Researcher: The target is a DUF3221 domain-containing protein from Eubacteriales, possibly just one domain of it, and the binder is a nanobody.

Target: MDYIIEHEPSITGIVEKVEENFIMIYINTEGYPNGASCKVSLDVENDDSYTDVSVGDEVVVYYNGEIAESAPLQINTVYGITLKTPANRDIE

Starting binder: QVQLVESGGGSVQAGGSLRLSCAASGSLSSLKTLAWFRQAPGKGREGVAVIARSPTYADAVKGRFTISQDNAKNTLYLQMNSLKPEDTAMYYCAAADLEPLFAPGRLRYFMDYWGQGTQVTVSS

The predicted pose of the binder on its target:
């Protein structure tokens, strides 16, 4: 059941930095807040938390719809992150 | 359209091992994400091990459980070693067309297909 994908707001961006408790993305979603860096919090203390994010990945971030308007922008409540385009495509 | 059926559950003493299997009616290799979940009595269903870009594990099972896939047999496995009473749960096979990279406490909501579960009971 893909309830989150159907019902929660999302943004798309390119991962610029991966840290233990957050990632930085450059937002490339059409419309506001396109073209901005955003700090995306990770809650890694949960036992079912799984992180497989790499720098350069294009990802979709599902969240509660609230973006703190700071420099950088912040998304503090993240429901999930899915891969849209991997950073290092294999040579075909 | 993909059906998943778990097997290999049972009762075992603490410290023992079990290997769970998940047979699929469709090709497992065509799915972006394969996972094992578990649900203990009175608790929510939680992710245990996931194969997407690479295998990842819940902290509680790291070093003890191994997720693997045999495409020739179209079967997903969970090798469970050094079992503890707190591993007692119904274990579920799951799969998704999407590739979740991070979903704290919410991985179950990204899954498209579910098995019916197999019980694992670990006695002290």

Where is the site?

Modeller: It spans the target's N-terminal helix, the loop around Tyr50, and strand residues including Tyr62 and Tyr79 to Leu83. The binder reaches it mainly through CDR2 and CDR3, numbered here sequentially along the chain. All structures and outcomes are predictions from modelled complexes, not measurements. Each mutant is compared with the parent sequence, the best binder so far.

Researcher: I'm worried R106W with Y109V in CDR3 might wreck binding. Should I be?

Modeller: No, predicted binding hardly changes, and the parent sequence stays. Arg106 lies against the target's Ile4 and Tyr79, whereas tryptophan moves to its Asp48 and Tyr50, adding a backbone hydrogen bond with Asp48. Val109 still touches target Ile4, as tyrosine does.

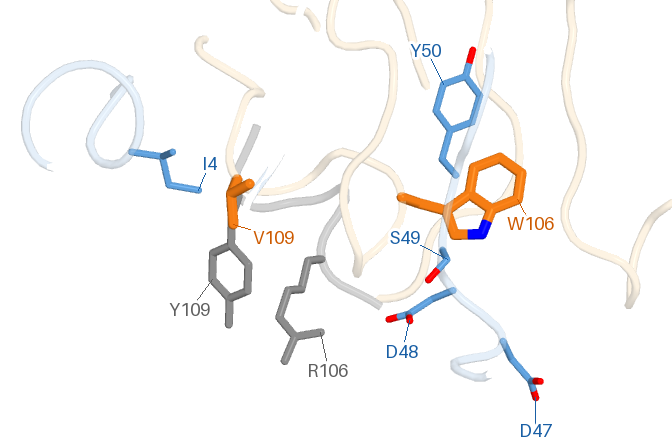
R106W and Y109V near target Ile4, Asp48 and Tyr50, with old side chains gray, new ones orange and target residues blue. Only one of the repeated predictions is pictured each time, with dashes for its possible hydrogen bonds; the text follows the consensus of the predictions, so the two can differ.

Researcher: What do L107M and R108H in CDR3 do to the strength of the complex?

Modeller: They are predicted to weaken it, leaving no reliable pose. Leu107 rests on the target's Tyr50, which flexible methionine may cover less well. Arg108 has no lasting target contact to lose.

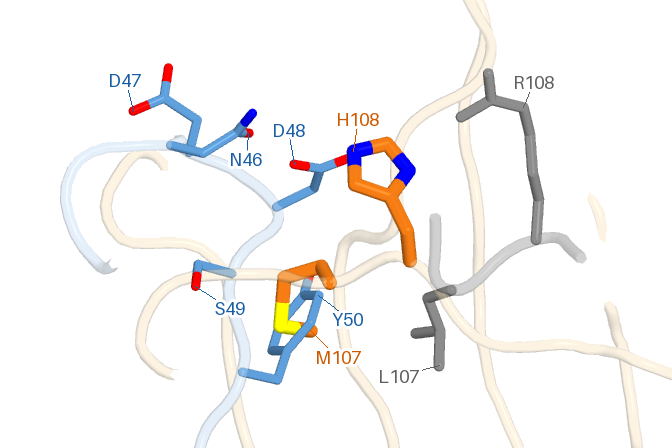
L107M and R108H overlaid on the parent pose, near target Asp48 and Tyr50.

Researcher: I'm tempted to drop L101R with Y109D. Would I miss a better binder?

Modeller: No, predicted binding declines, and the pose becomes uncertain. Leu101 in CDR3 contacts the target's Asp52, Val53, Thr82 and Leu83, with backbone hydrogen bonds to Asp52 and Ile81. Charge probably suits neither that largely nonpolar spot nor Tyr109's place against target Ile4.

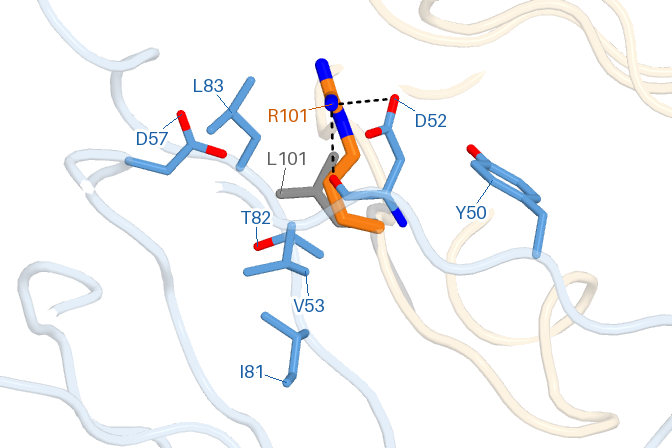
L101R near target Asp52, Val53, Ile81 and Leu83.

Researcher: Comment on whether R53D with A103R favours binding.

Modeller: It disfavours predicted binding, and no dependable pose emerges. Arg53 in CDR2 forms a salt bridge with the target's Asp57 and hydrogen bonds with its Asp52 and Ser54, so aspartate likely turns attraction into repulsion. Arginine may also crowd the spot where CDR3's Ala103 brushes the target.

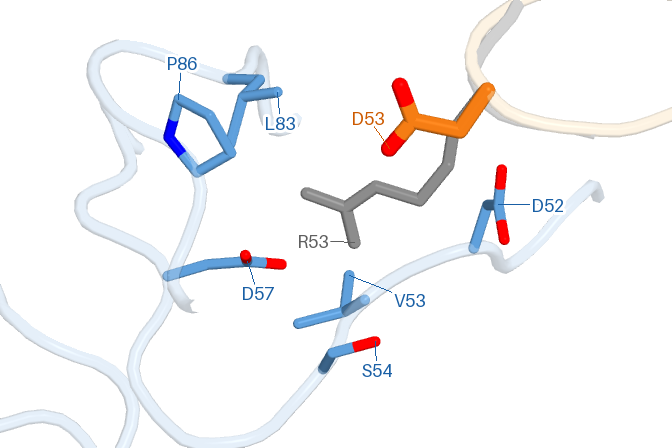
R53D overlaid on the parent pose, near target Asp52, Ser54 and Asp57.

Researcher: Should I worry about R53W with L101Y?

Modeller: Yes, binding is predicted to worsen, with no clear placement. Tryptophan cannot make Arg53's salt bridge, and tyrosine may be too bulky for Leu101's position against target Val53 and Leu83.

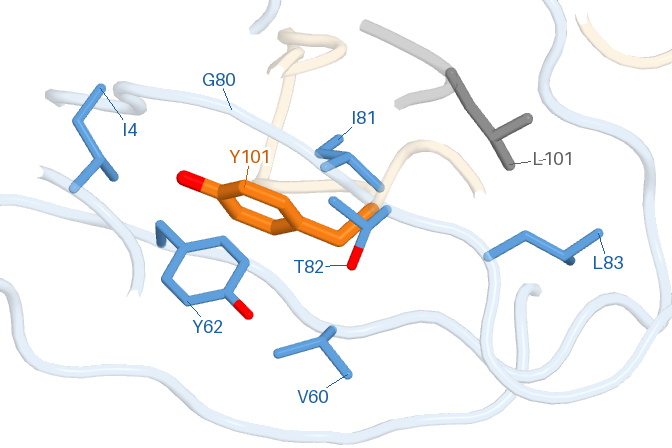
L101Y overlaid on the parent pose, near target Tyr62, Ile81 and Leu83.

Researcher: How do L101H and F102V affect the complex?

Modeller: They weaken it in the prediction, and the pose is unresolved. Phe102 in CDR3 nestles against the target's Leu42, Val78 and Ile81, pairing backbones with Ile81. Valine offers less hydrophobic surface there, while histidine makes position 101 more polar.

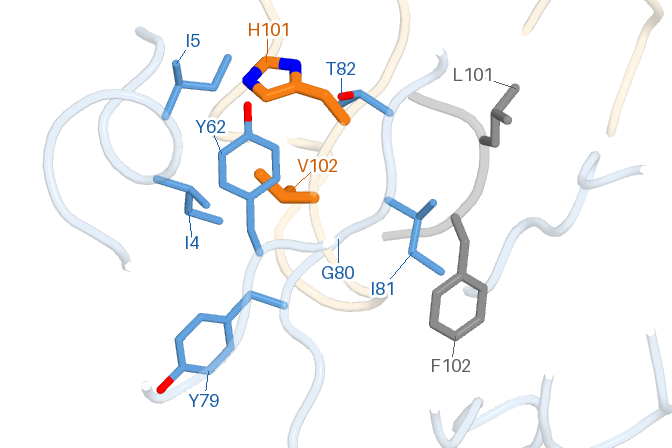
L101H and F102V overlaid on the parent pose, near target Tyr62, Ile81 and Thr82.

Researcher: Would dropping F102L with Y109S cost me a better binder?

Modeller: No, expected binding falls, without a trustworthy pose. Leucine may underfill Phe102's patch, and serine offers target Ile4 little nonpolar surface. Either could be responsible.

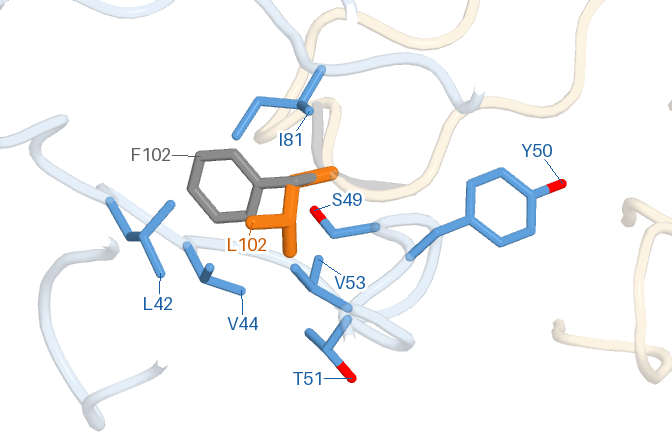
F102L near target Leu42, Tyr50 and Ile81.

Researcher: Does S54D with P104I favour or disfavour binding?

Modeller: It is predicted to disfavour it, and the placement is doubtful. The binder's Ser54, in CDR2, hydrogen bonds to target Asp52, which another aspartate would probably repel. Pro104 only grazes the target but may hold CDR3 in shape.

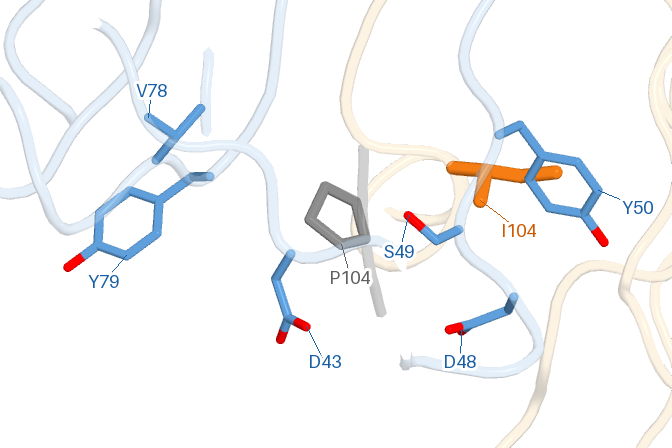
P104I overlaid on the parent pose, near target Asp48, Ser49 and Tyr79.

Researcher: Might S54T with E99D harm binding?

Modeller: Yes, predicted binding worsens, and no pose is convincing. Threonine's extra methyl could disturb the hydrogen bonds to target Asp52. Glu99 in CDR3 pairs backbones with target Leu83 and leans on it, and shorter aspartate may bring charge closer to that nonpolar residue.

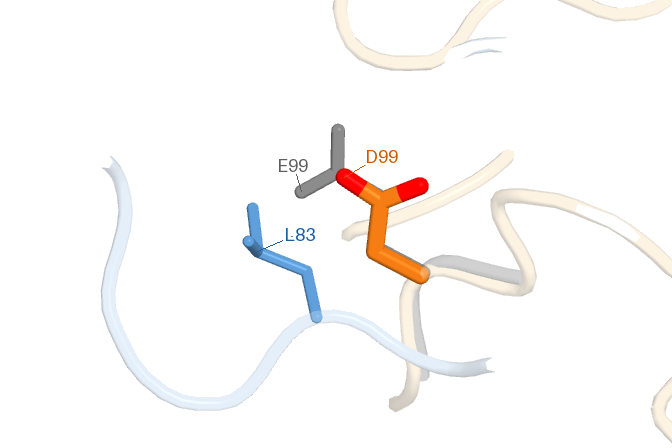
E99D beside target Leu83.

Researcher: What do S54F and G105R do to the complex?

Modeller: They are expected to weaken it, leaving its geometry uncertain. Phenylalanine lacks serine's hydroxyl for target Asp52. Gly105 in CDR3 makes a backbone hydrogen bond to target Asp48, perhaps from a turn that disfavours side chains.

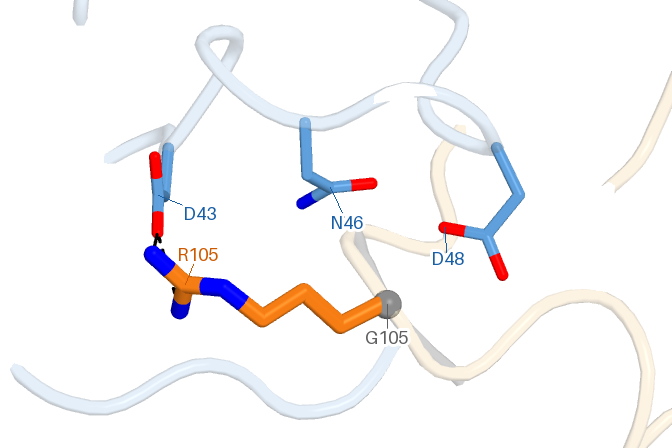
G105R near target Asp43, Asn46 and Asp48.

Researcher: If I skip A58I with P104F, do I miss an improvement?

Modeller: No, modelled binding declines, and the binder cannot be placed reliably. Ala58 in CDR2 just skims the target's Asp47 and Tyr50, and Pro104's contacts are also light. They explain little, though crowding or altered loop shape is possible.

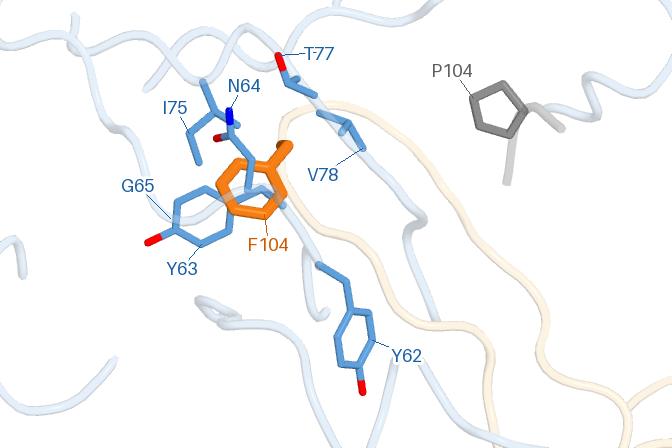
P104F overlaid on the parent pose, near target Tyr62, Thr77 and Val78.

Researcher: Comment on whether D97E with E99M in CDR3 favours binding.

Modeller: It strongly favours predicted binding, and this mutant becomes the parent sequence. Met99 keeps glutamate's backbone pairing and packing with target Leu83, plausibly giving that leucine a more hydrophobic partner. Position 97 makes no lasting contact either way, and Leu101 loses touch with target Thr82. The contacts alone don't explain the gain, and neither mutation is isolated.

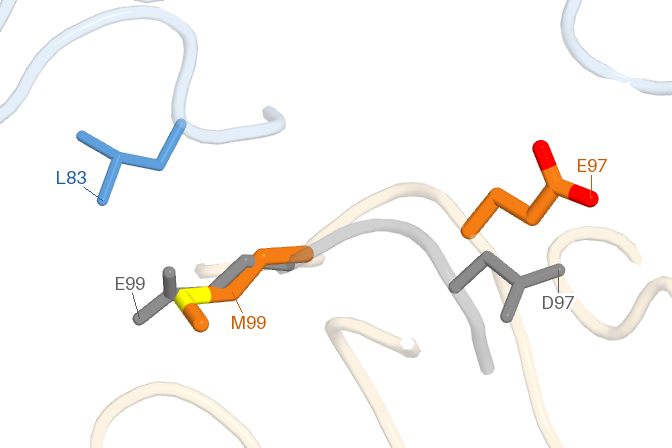
D97E and E99M, with target Leu83.

Researcher: Could L98V with F110S in CDR3 wreck binding?

Modeller: Yes, predicted binding is far worse, with no credible pose. Leu98 touches the target's Glu6 and Thr82, while Phe110 covers its Ile5, Tyr62, Gly80 and Thr82. Losing that ring is the likelier cause, though both change together.

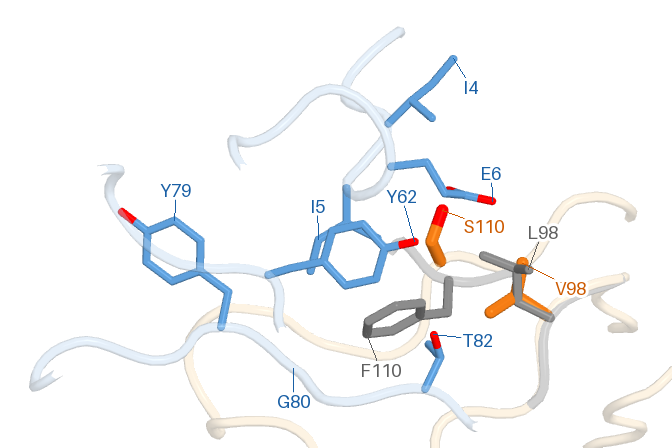
L98V and F110S overlaid on the parent pose, near target Ile5, Tyr62 and Thr82.

Researcher: What do F102Y and L107V do to binding strength?

Modeller: They greatly reduce it in the prediction, and the pose is unsettled. Leu107 now only brushes target Tyr50, so I suspect tyrosine's hydroxyl fits poorly where Phe102 meets target Leu42, Val78 and Ile81.

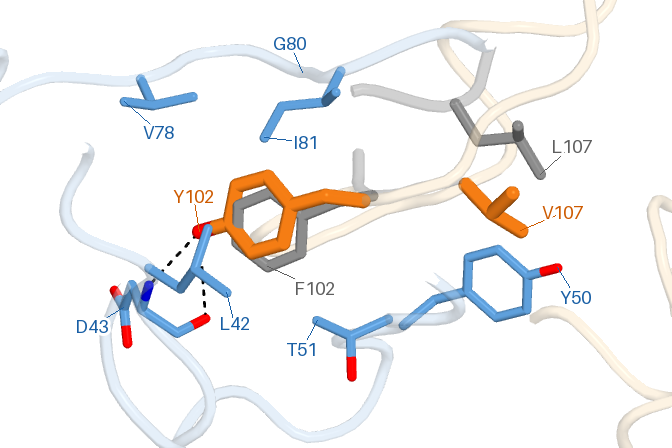
F102Y and L107V near target Leu42, Tyr50 and Ile81.

Researcher: I'm tempted to drop D59H with L107Y. Would I lose a better binder?

Modeller: No, predicted binding declines. Tyr107 packs against and hydrogen bonds to target Tyr50, and Tyr109 gains contact with target Asp2, but Pro100 loses its backbone hydrogen bond to Tyr50. Position 59 in CDR2 has no steady contact before or after, so the cause is unclear.

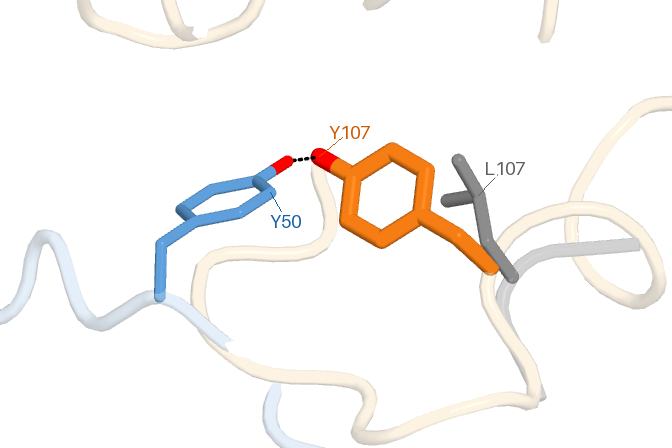
L107Y beside target Tyr50.

Researcher: Does L98V with P100I in CDR3 favour or disfavour binding?

Modeller: It greatly favours predicted binding, and both mutations join the parent sequence. Val98 keeps contact with target Thr82 but loses Glu6. Ile100 gives up proline's backbone hydrogen bond to target Tyr50 and lightly touches Tyr50, Ile81 and Thr82. Elsewhere, the binder's Ser54 and Tyr109 gain backbone hydrogen bonds with target Asp52 and Ile4 respectively, and Leu101 regains target Thr82. The loop may settle better, though the credit can't be divided. Val98's presence here also points to F110S as the earlier problem.

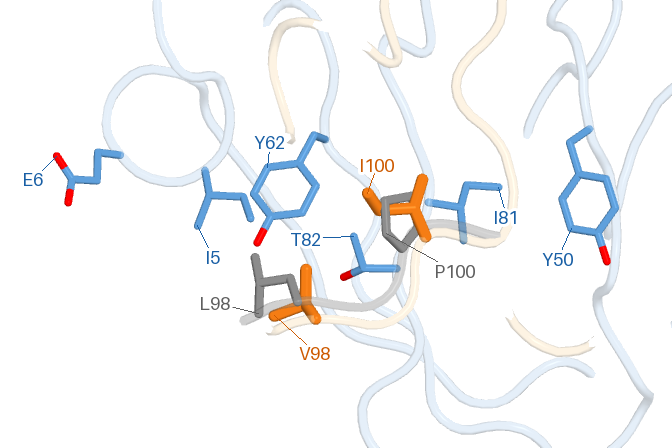
L98V and P100I near target Glu6, Tyr50, Ile81 and Thr82.

Researcher: Should I worry about R106I with F110V?

Modeller: Yes, binding is predicted to worsen sharply. Arg106 lies against the target's Met1, Ile4 and Tyr79, whereas isoleucine only grazes the last two. Val110 skims target Met1 and Ile4, abandoning Phe110's broad patch, and Arg53 loses its contacts with target Asp52. Since position 106 accepts tryptophan in an earlier mutant, I mainly suspect the missing phenylalanine.

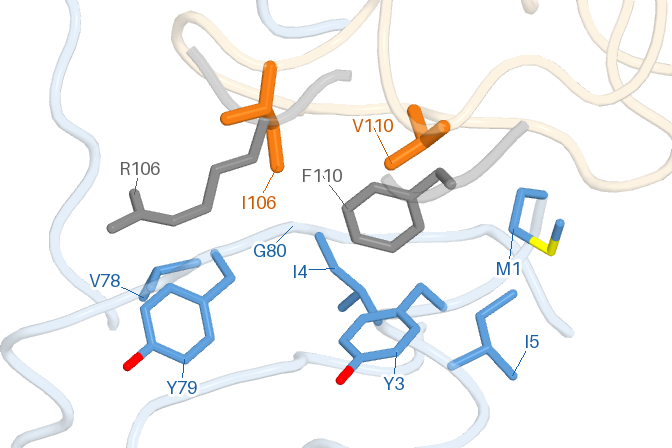
R106I and F110V near target Met1, Ile4, Ile5 and Tyr79.

Researcher: Which design is best overall?

Modeller: The one carrying D97E, L98V, E99M and P100I. It has a confidently modelled interface and far better predicted binding than the start.

Final binder: QVQLVESGGGSVQAGGSLRLSCAASGSLSSLKTLAWFRQAPGKGREGVAVIARSPTYADAVKGRFTISQDNAKNTLYLQMNSLKPEDTAMYYCAAAEVMILFAPGRLRYFMDYWGQGTQVTVSS

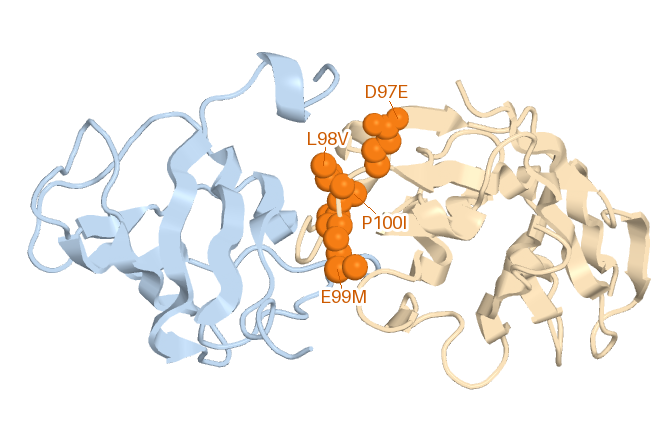
The final complex, target pale blue and binder pale orange, with side chains that differ from the start as orange spheres.

Researcher: What does this target want from a binder?

Modeller: The predictions favour a hydrophobic CDR3 that pairs backbones with the target's Ile81 and Leu83. They favour Leu101 against target Val53 and Leu83, Phe102 against its Leu42, Val78 and Ile81, and Phe110 across its Ile4, Ile5 and Tyr62. In CDR2, they favour positive Arg53 and small, hydrogen-bonding Ser54 facing the target's acidic Asp57 and Asp52. The gains come with Glu97, Val98, Met99 and Ile100, while positions 106 and 109 allow some variation.

Because the mutations come in pairs, individual preferences remain inferences. Still, the predictions argue against acids or bulky rings at binder positions 53 and 54, polar residues at 101, shrinking either phenylalanine, adding a hydroxyl at 102, or replacing Pro104 and Gly105 with larger residues.